# Design review: a minibinder for universal stress protein C

The target was universal stress protein C from Enterobacteriaceae.

Target sequence: MSYTHILVAVAVTPESHQLLAKAVSIARPIQAKISLITLASDPELYNQFAAPMMEDLRAVMHEETKNFLEMLGKKADYPIEQTFITYGELSPHIIDVCRKHHVDLVICGNHNHSFFSRASCSAKKCR

Starting binder sequence: MTRKEKRDLLVEMLDKLAEEFEEYRKKEGLDSPEYYDYLNVYMLDENGDLEDEKTYELPLPPN

In silico complex, binder last:
């Protein structure tokens, strides 16, 4: 069935509850689907000398991020269609999810920069 | 209603919220950015390509 699909880009911070609550307040009247996407910490940024422990560290960071998204969803009192945990650069992953999962709208807050860094977006900024 | 029509209705609701907050802000003289939360909203076409972009200044929730 063809429901409007909203992707909310959240950070692993307490302020993300507020962002998701705003998205839910808009989605609920039209029964839009909400999915979450976030950038997890990438242990590869911690240098190569920790390489034997890298998979264990990644698993811990992934689990902590997953638990955070589950807490967000529970407090939102609204169904979360799917969650996406990504690494590296958030923009390419958002674009990929939007195309593969038919996202109509992306919402993000102050903590995230423009994900579609096209000239048209920059040209609309007032000095 | 189609998906696009529902999306456009959602964007219209955001436009109205931002308008109401702007009127409140002018009335109360609240010009400092610390009173705002910013929502960046990206509207996508059927192919997942950017159709339009908006930024909304909305009130921060109470502490």

Every structure and change in binding described here was predicted by computation, and none was measured.

## 1. Y42G

In the starting design, the first reference, Y42 on the binder's first strand paired its backbone with target V106 and packed against target V106, F115 and F116. The replacement evaluated was Y42G, and the resulting mutant was a looser predicted binder than the reference. It had no reliable bound structure. Glycine removed the aromatic ring and probably also made the pairing strand more flexible.

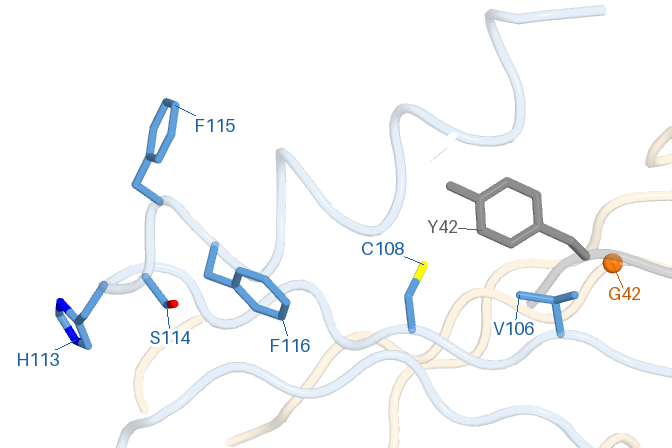
Y42G near target V106, F115 and F116, with the old side chain gray, the new residue orange and target residues blue. In every panel, a dashed line is a polar contact in that particular model; the text follows the consensus of the predictions, so the two can differ.

## 2. R3K, D37M and Y42I

Binder R3, on the first helix, lay against target S2 and Y3, hydrogen-bonded to the target backbone at Y3 and H102, and formed a salt bridge with target D104. On the first strand, D37 grazed target N110, while Y42 covered target V106, F115 and F116. With R3K, D37M and Y42I, the binder was predicted to bind less tightly. Its placement was uncertain, and the loss could not be assigned to any one replacement.

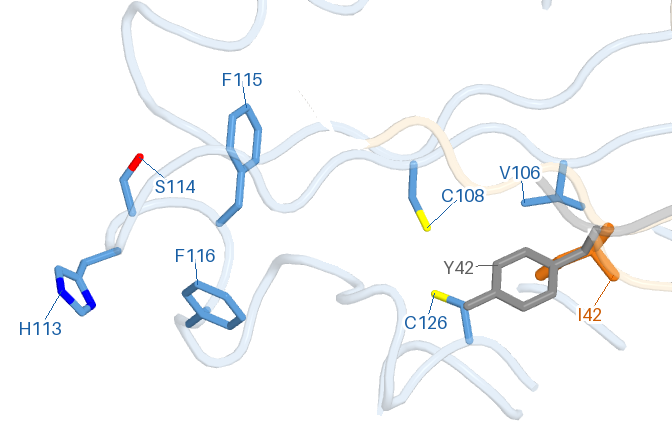
Y42I with target V106, C108, F115 and F116.

## 3. L58R

L58, on the binder's second strand, rested against target K22. L58R left the modelled hold on the target looser than that of the reference. No dependable complex emerged, but a positive charge beside the target lysine may have been repelled where leucine could lie along its hydrocarbon stem.

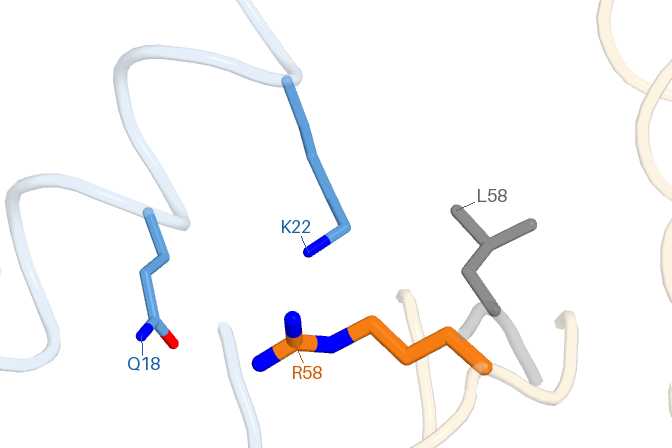
L58R beside target Q18 and K22.

## 4. R3T, L9M and Y38N

Binder R3 engaged the target's N-terminal residues, H102 and D104, and L9 on the same helix brushed target I30. Y38, on the first strand, contacted target N110 through packing and backbone hydrogen bonding. Together, R3T, L9M and Y38N were a predicted loss for binding. The new contacts could not be established. Threonine could not have kept the arginine's salt bridge, although the other replacements may also have contributed.

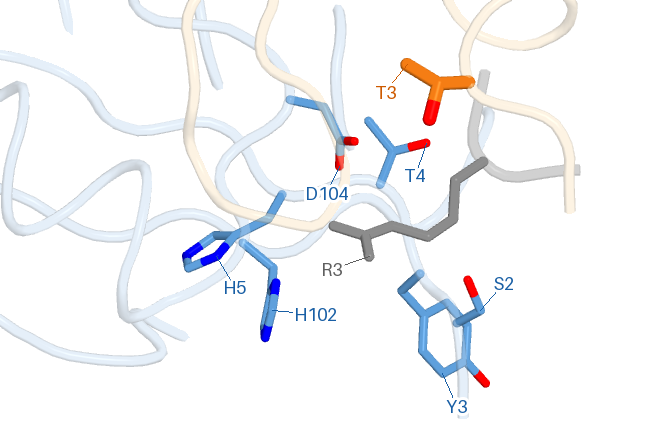
R3T among target S2, Y3, H102 and D104.

## 5. D37M, N40Q and E53V

N40, on the binder's first strand, paired with and packed against target C108 and hydrogen-bonded to the backbone of target G109. Binder D37 scarcely reached target N110, and E53 on the second strand had no consistent partner on the target. The mutant combining D37M, N40Q and E53V was computed to be a looser binder than the reference. It could not be positioned reliably. The longer glutamine may have missed target G109, but N40Q was not tested alone.

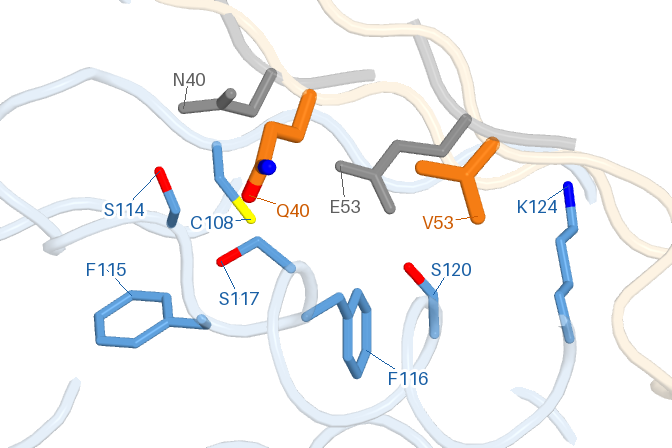
N40Q and E53V with target C108, S114, F116 and K124.

## 6. E53V

This mutant changed only binder E53, which had no lasting contact with the target. With E53V, the binder appeared in the prediction to bind less tightly. No trustworthy complex was obtained, and the original contacts did not explain the loss. E53V alone could therefore have accounted for the outcome of mutant 5.

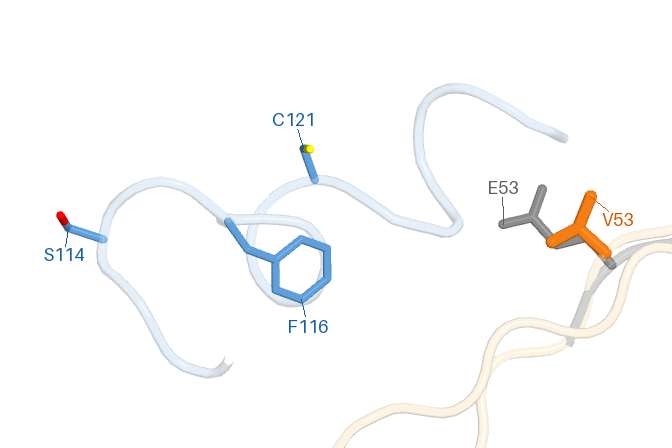
E53V with target S114, F116 and C121.

## 7. Y42R

The ring of binder Y42 lay on the nonpolar patch of target V106, F115 and F116. Y42R loosened the predicted hold relative to the reference. The bound arrangement was unresolved. Since both glycine and the long, charged arginine fell short, the patch probably favored a broad aromatic surface over length alone.

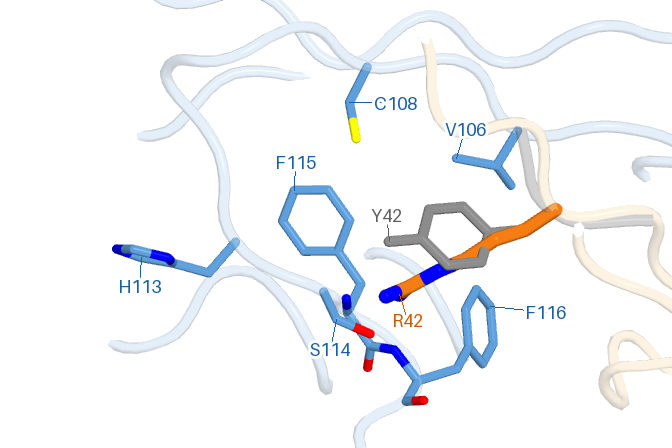
Y42R near target V106, F115 and F116.

## 8. K6M

K6, on the binder's first helix, made only glancing contact with target T4 and I30. K6M was about neutral for predicted binding and was not carried forward.

Binder M6, R7 and L10 all gained packing against target Y3, and binder R3 gained a hydrogen bond to target S2. However, R3 lost its hydrogen bond to target H102 and its salt bridge with target D104, while R7 left target L105. The gains near the target's N-terminus plausibly offset these losses.

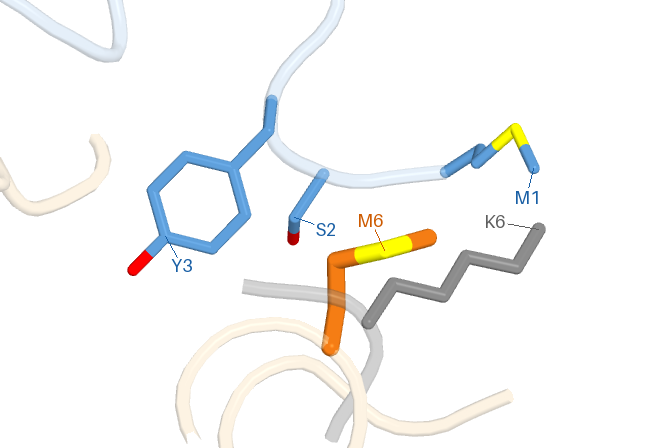
K6M beside target M1, S2 and Y3.

## 9. L44H

L44, on the binder's first strand, paired its backbone with target D104 and sat among target C98, V103, D104 and F116. Here the replacement was L44H, and it gave a looser predicted binder than the reference. No convincing complex was modelled. A polar imidazole was probably a poor match for this largely nonpolar pocket.

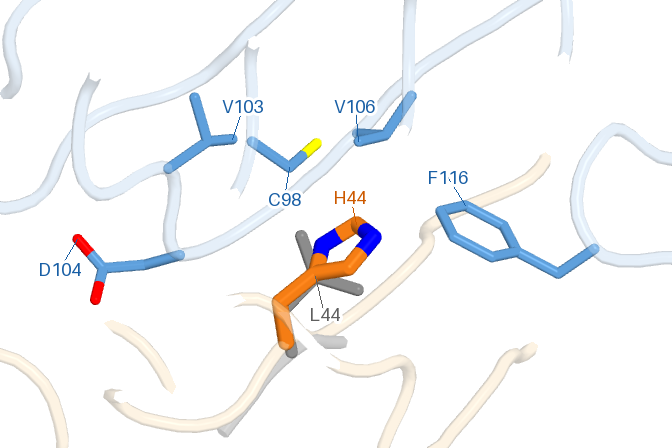
L44H among target C98, V103, D104 and F116.

## 10. R7Y

R7, on the binder's first helix, lay against target D104 and L105. With R7Y, the binder was expected to bind less tightly. Its contacts were uncertain. A rigid ring may have fitted less well than the flexible arginine, and the replacement also removed a positive charge near the target's acidic D104.

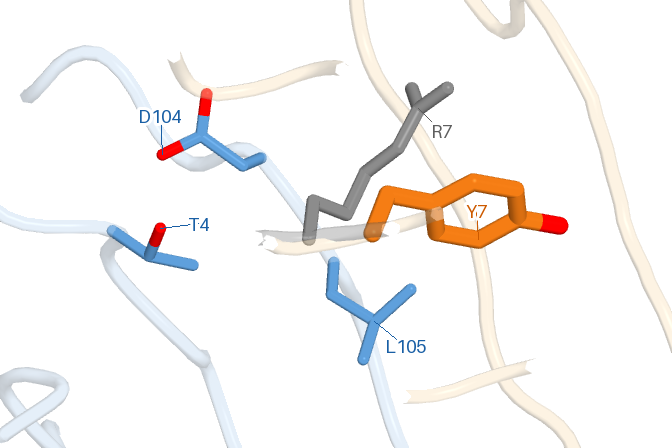
R7Y with target T4, D104 and L105.

## 11. V41L

V41, in the middle of the binder's first strand, packed against target L105. V41L left the computed grip weaker than that of the reference. Even this conservative change gave no well-defined complex. Leucine is larger than valine and less inclined to form strands, so either crowding or a less stable strand could have been responsible.

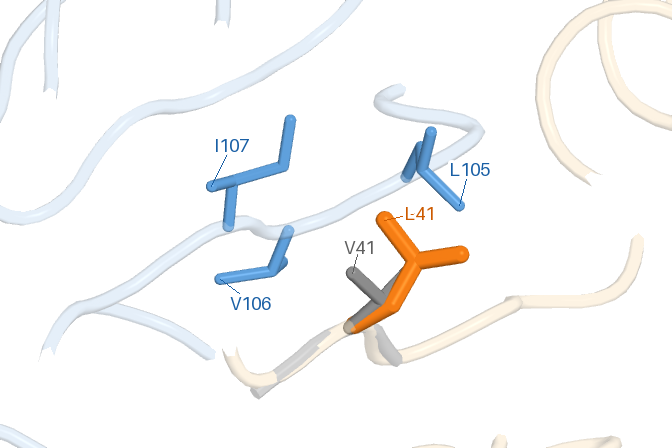
V41L beside target L105, V106 and I107.

## 12. N40P

Binder N40 hydrogen-bonded to the target backbone at C108 and G109. N40P was a loss for modelled binding. The mutant's position on the target was unclear. Proline lacks a backbone amide hydrogen and restricts the chain's shape, so it probably disrupted the strand pairing, besides removing a polar side chain.

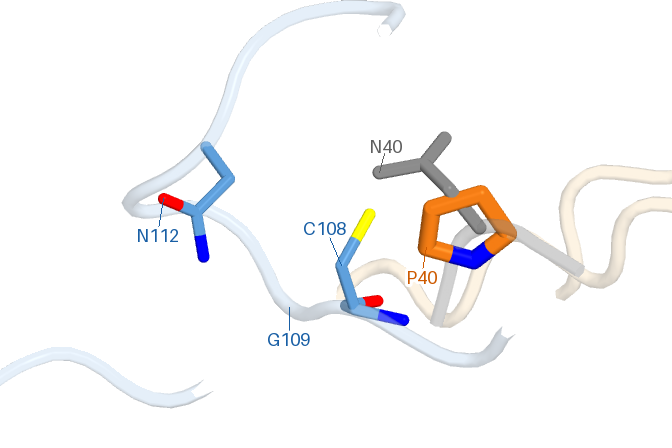
N40P near target C108, G109 and N112.

## 13. L44F

Binder L44 occupied the pocket lined by target C98, V103, D104 and F116. L44F was evaluated, and the result was predicted to be a looser binder than the reference, still the starting design. No reliable structure showed where the ring went. Phenylalanine kept the nonpolar character, so its bulk or flat shape was the likelier problem, and ring shape may also have counted against histidine.

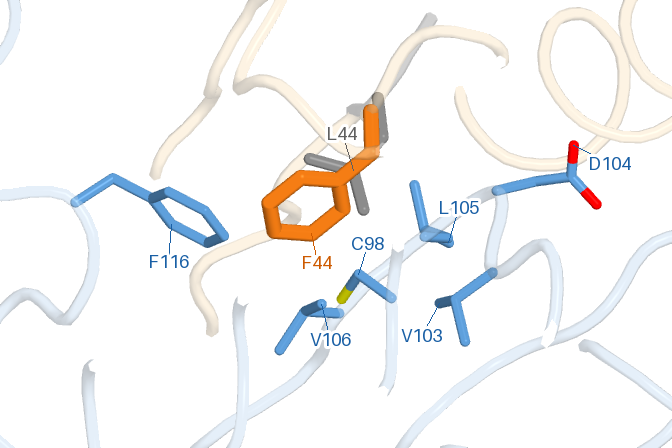
L44F among target C98, V103, V106 and F116.

## 14. L44I

Isoleucine, an isomer of leucine, replaced binder L44, which had touched target C98, V103, D104 and F116. With L44I, the binder was predicted to bind far more tightly, and this mutant became the reference.

I44 kept the backbone pairing with target D104 and the packing against target C98, D104 and F116, but met target V106 in place of V103. Elsewhere, binder M13 lost contact with target I26. Branching next to the backbone probably suited the strand and improved the fit without the bulk of a ring.

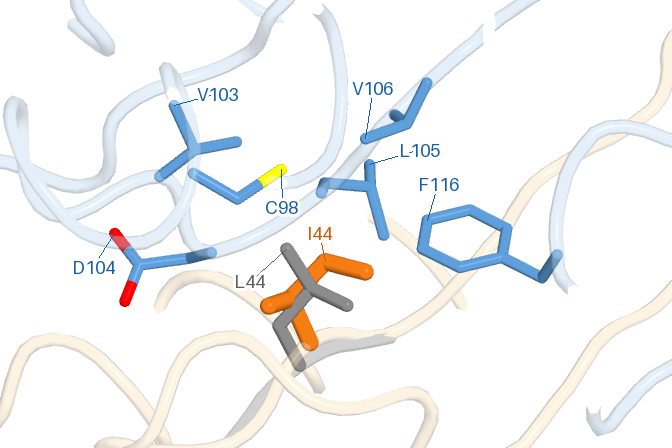
L44I among target C98, V103, D104, V106 and F116.

## 15. L17E

L17, on the binder's first helix, had no persistent contact with the target. L17E left the predicted hold tighter than that of the reference, and was carried forward with I44. E17 formed a salt bridge with target K22. The gain probably came from giving that lysine an opposite charge, a reading consistent with the loss when L58R put a like charge nearby.

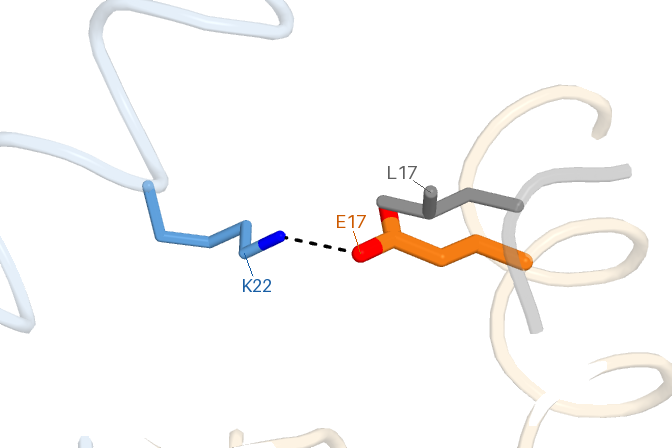
L17E with target K22.

## 16. Y38T

In the new reference, Y38 on the binder's first strand only skimmed target C108, G109 and N110. Y38T was a predicted loss for binding, so tyrosine was retained.

T38 paired its backbone with target N110 and packed against it, but binder I44 and L50 both lost contact with target F116. Closer pairing at one end of the strand may have cost more valuable nonpolar packing at the other.

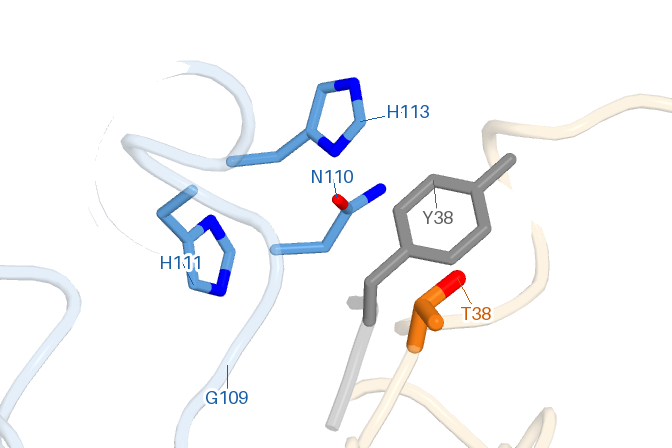
Y38T beside target G109, N110, H111 and H113.

## 17. L10A, D37M and I44L

L10, on the binder's first helix, packed against target I6, I26 and I30. On the first strand, D37 had no stable target contact, and I44 touched target C98, V103, D104, V106 and F116 in this reference. L10A, D37M and I44L were evaluated together, and the mutant was a tighter predicted binder, becoming the reference.

A10 retained only target I26, M37 reached target L19, and the restored L44 kept its backbone pairing but lost target V106 and F116. Binder M13 gained contact with target P29, and binder L50 with target C121. Methionine may have supplied useful nonpolar packing, and alanine may have let the helix settle differently. No replacement could be credited individually, and the return to leucine may have been a cost that the others outweighed.

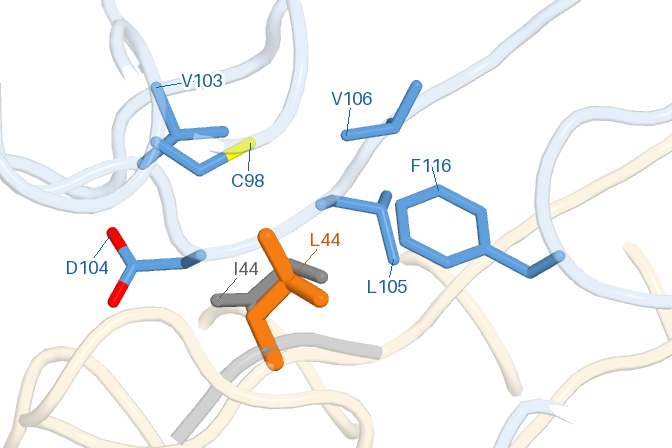
I44L among target C98, V103, D104, V106 and F116.

## The final design

Mutant 17 was the best design overall, with far tighter predicted binding than the start. It differed from the start by L10A, L17E and D37M.

Final binder sequence: MTRKEKRDLAVEMLDKEAEEFEEYRKKEGLDSPEYYMYLNVYMLDENGDLEDEKTYELPLPPN

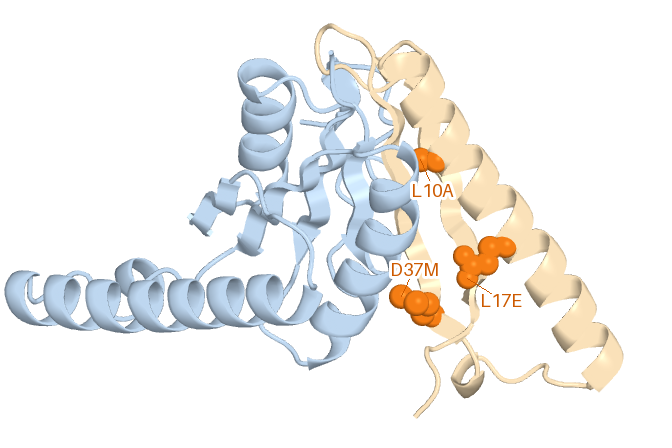
The whole final complex, with the target pale blue, the binder pale orange and the side chains that differ from the start as orange spheres.

## What the target wanted from a binder

The predictions favored a binder strand whose N40, Y42 and residue 44 paired with the backbone of target C108, V106 and D104, respectively. Among the residues tried, they preferred asparagine at 40, a compact valine at 41 against target L105, and an aromatic tyrosine at 42 against target V106 and F116. Position 44 called for a branched aliphatic side chain. Isoleucine did far better than leucine in the direct comparison, but was never tried alongside A10 and M37.

On the binder's first helix, the favored designs kept R3 and R7 near target D104, presented nonpolar residues to target I26, and offered an acidic E17 to target K22. A small residue at 10 and methionine at strand position 37 were supported only as part of a combination. Binder loop residues D49 and L50 met target R99 and F116, respectively, but were not varied.

The predictions disfavored proline at binder position 40, leucine at 41, glycine or arginine at 42, rings at 44, tyrosine at 7 and arginine at 58 beside target K22. They also disfavored threonine at 38, despite its closer local contacts, and valine at 53, for reasons the contacts did not reveal.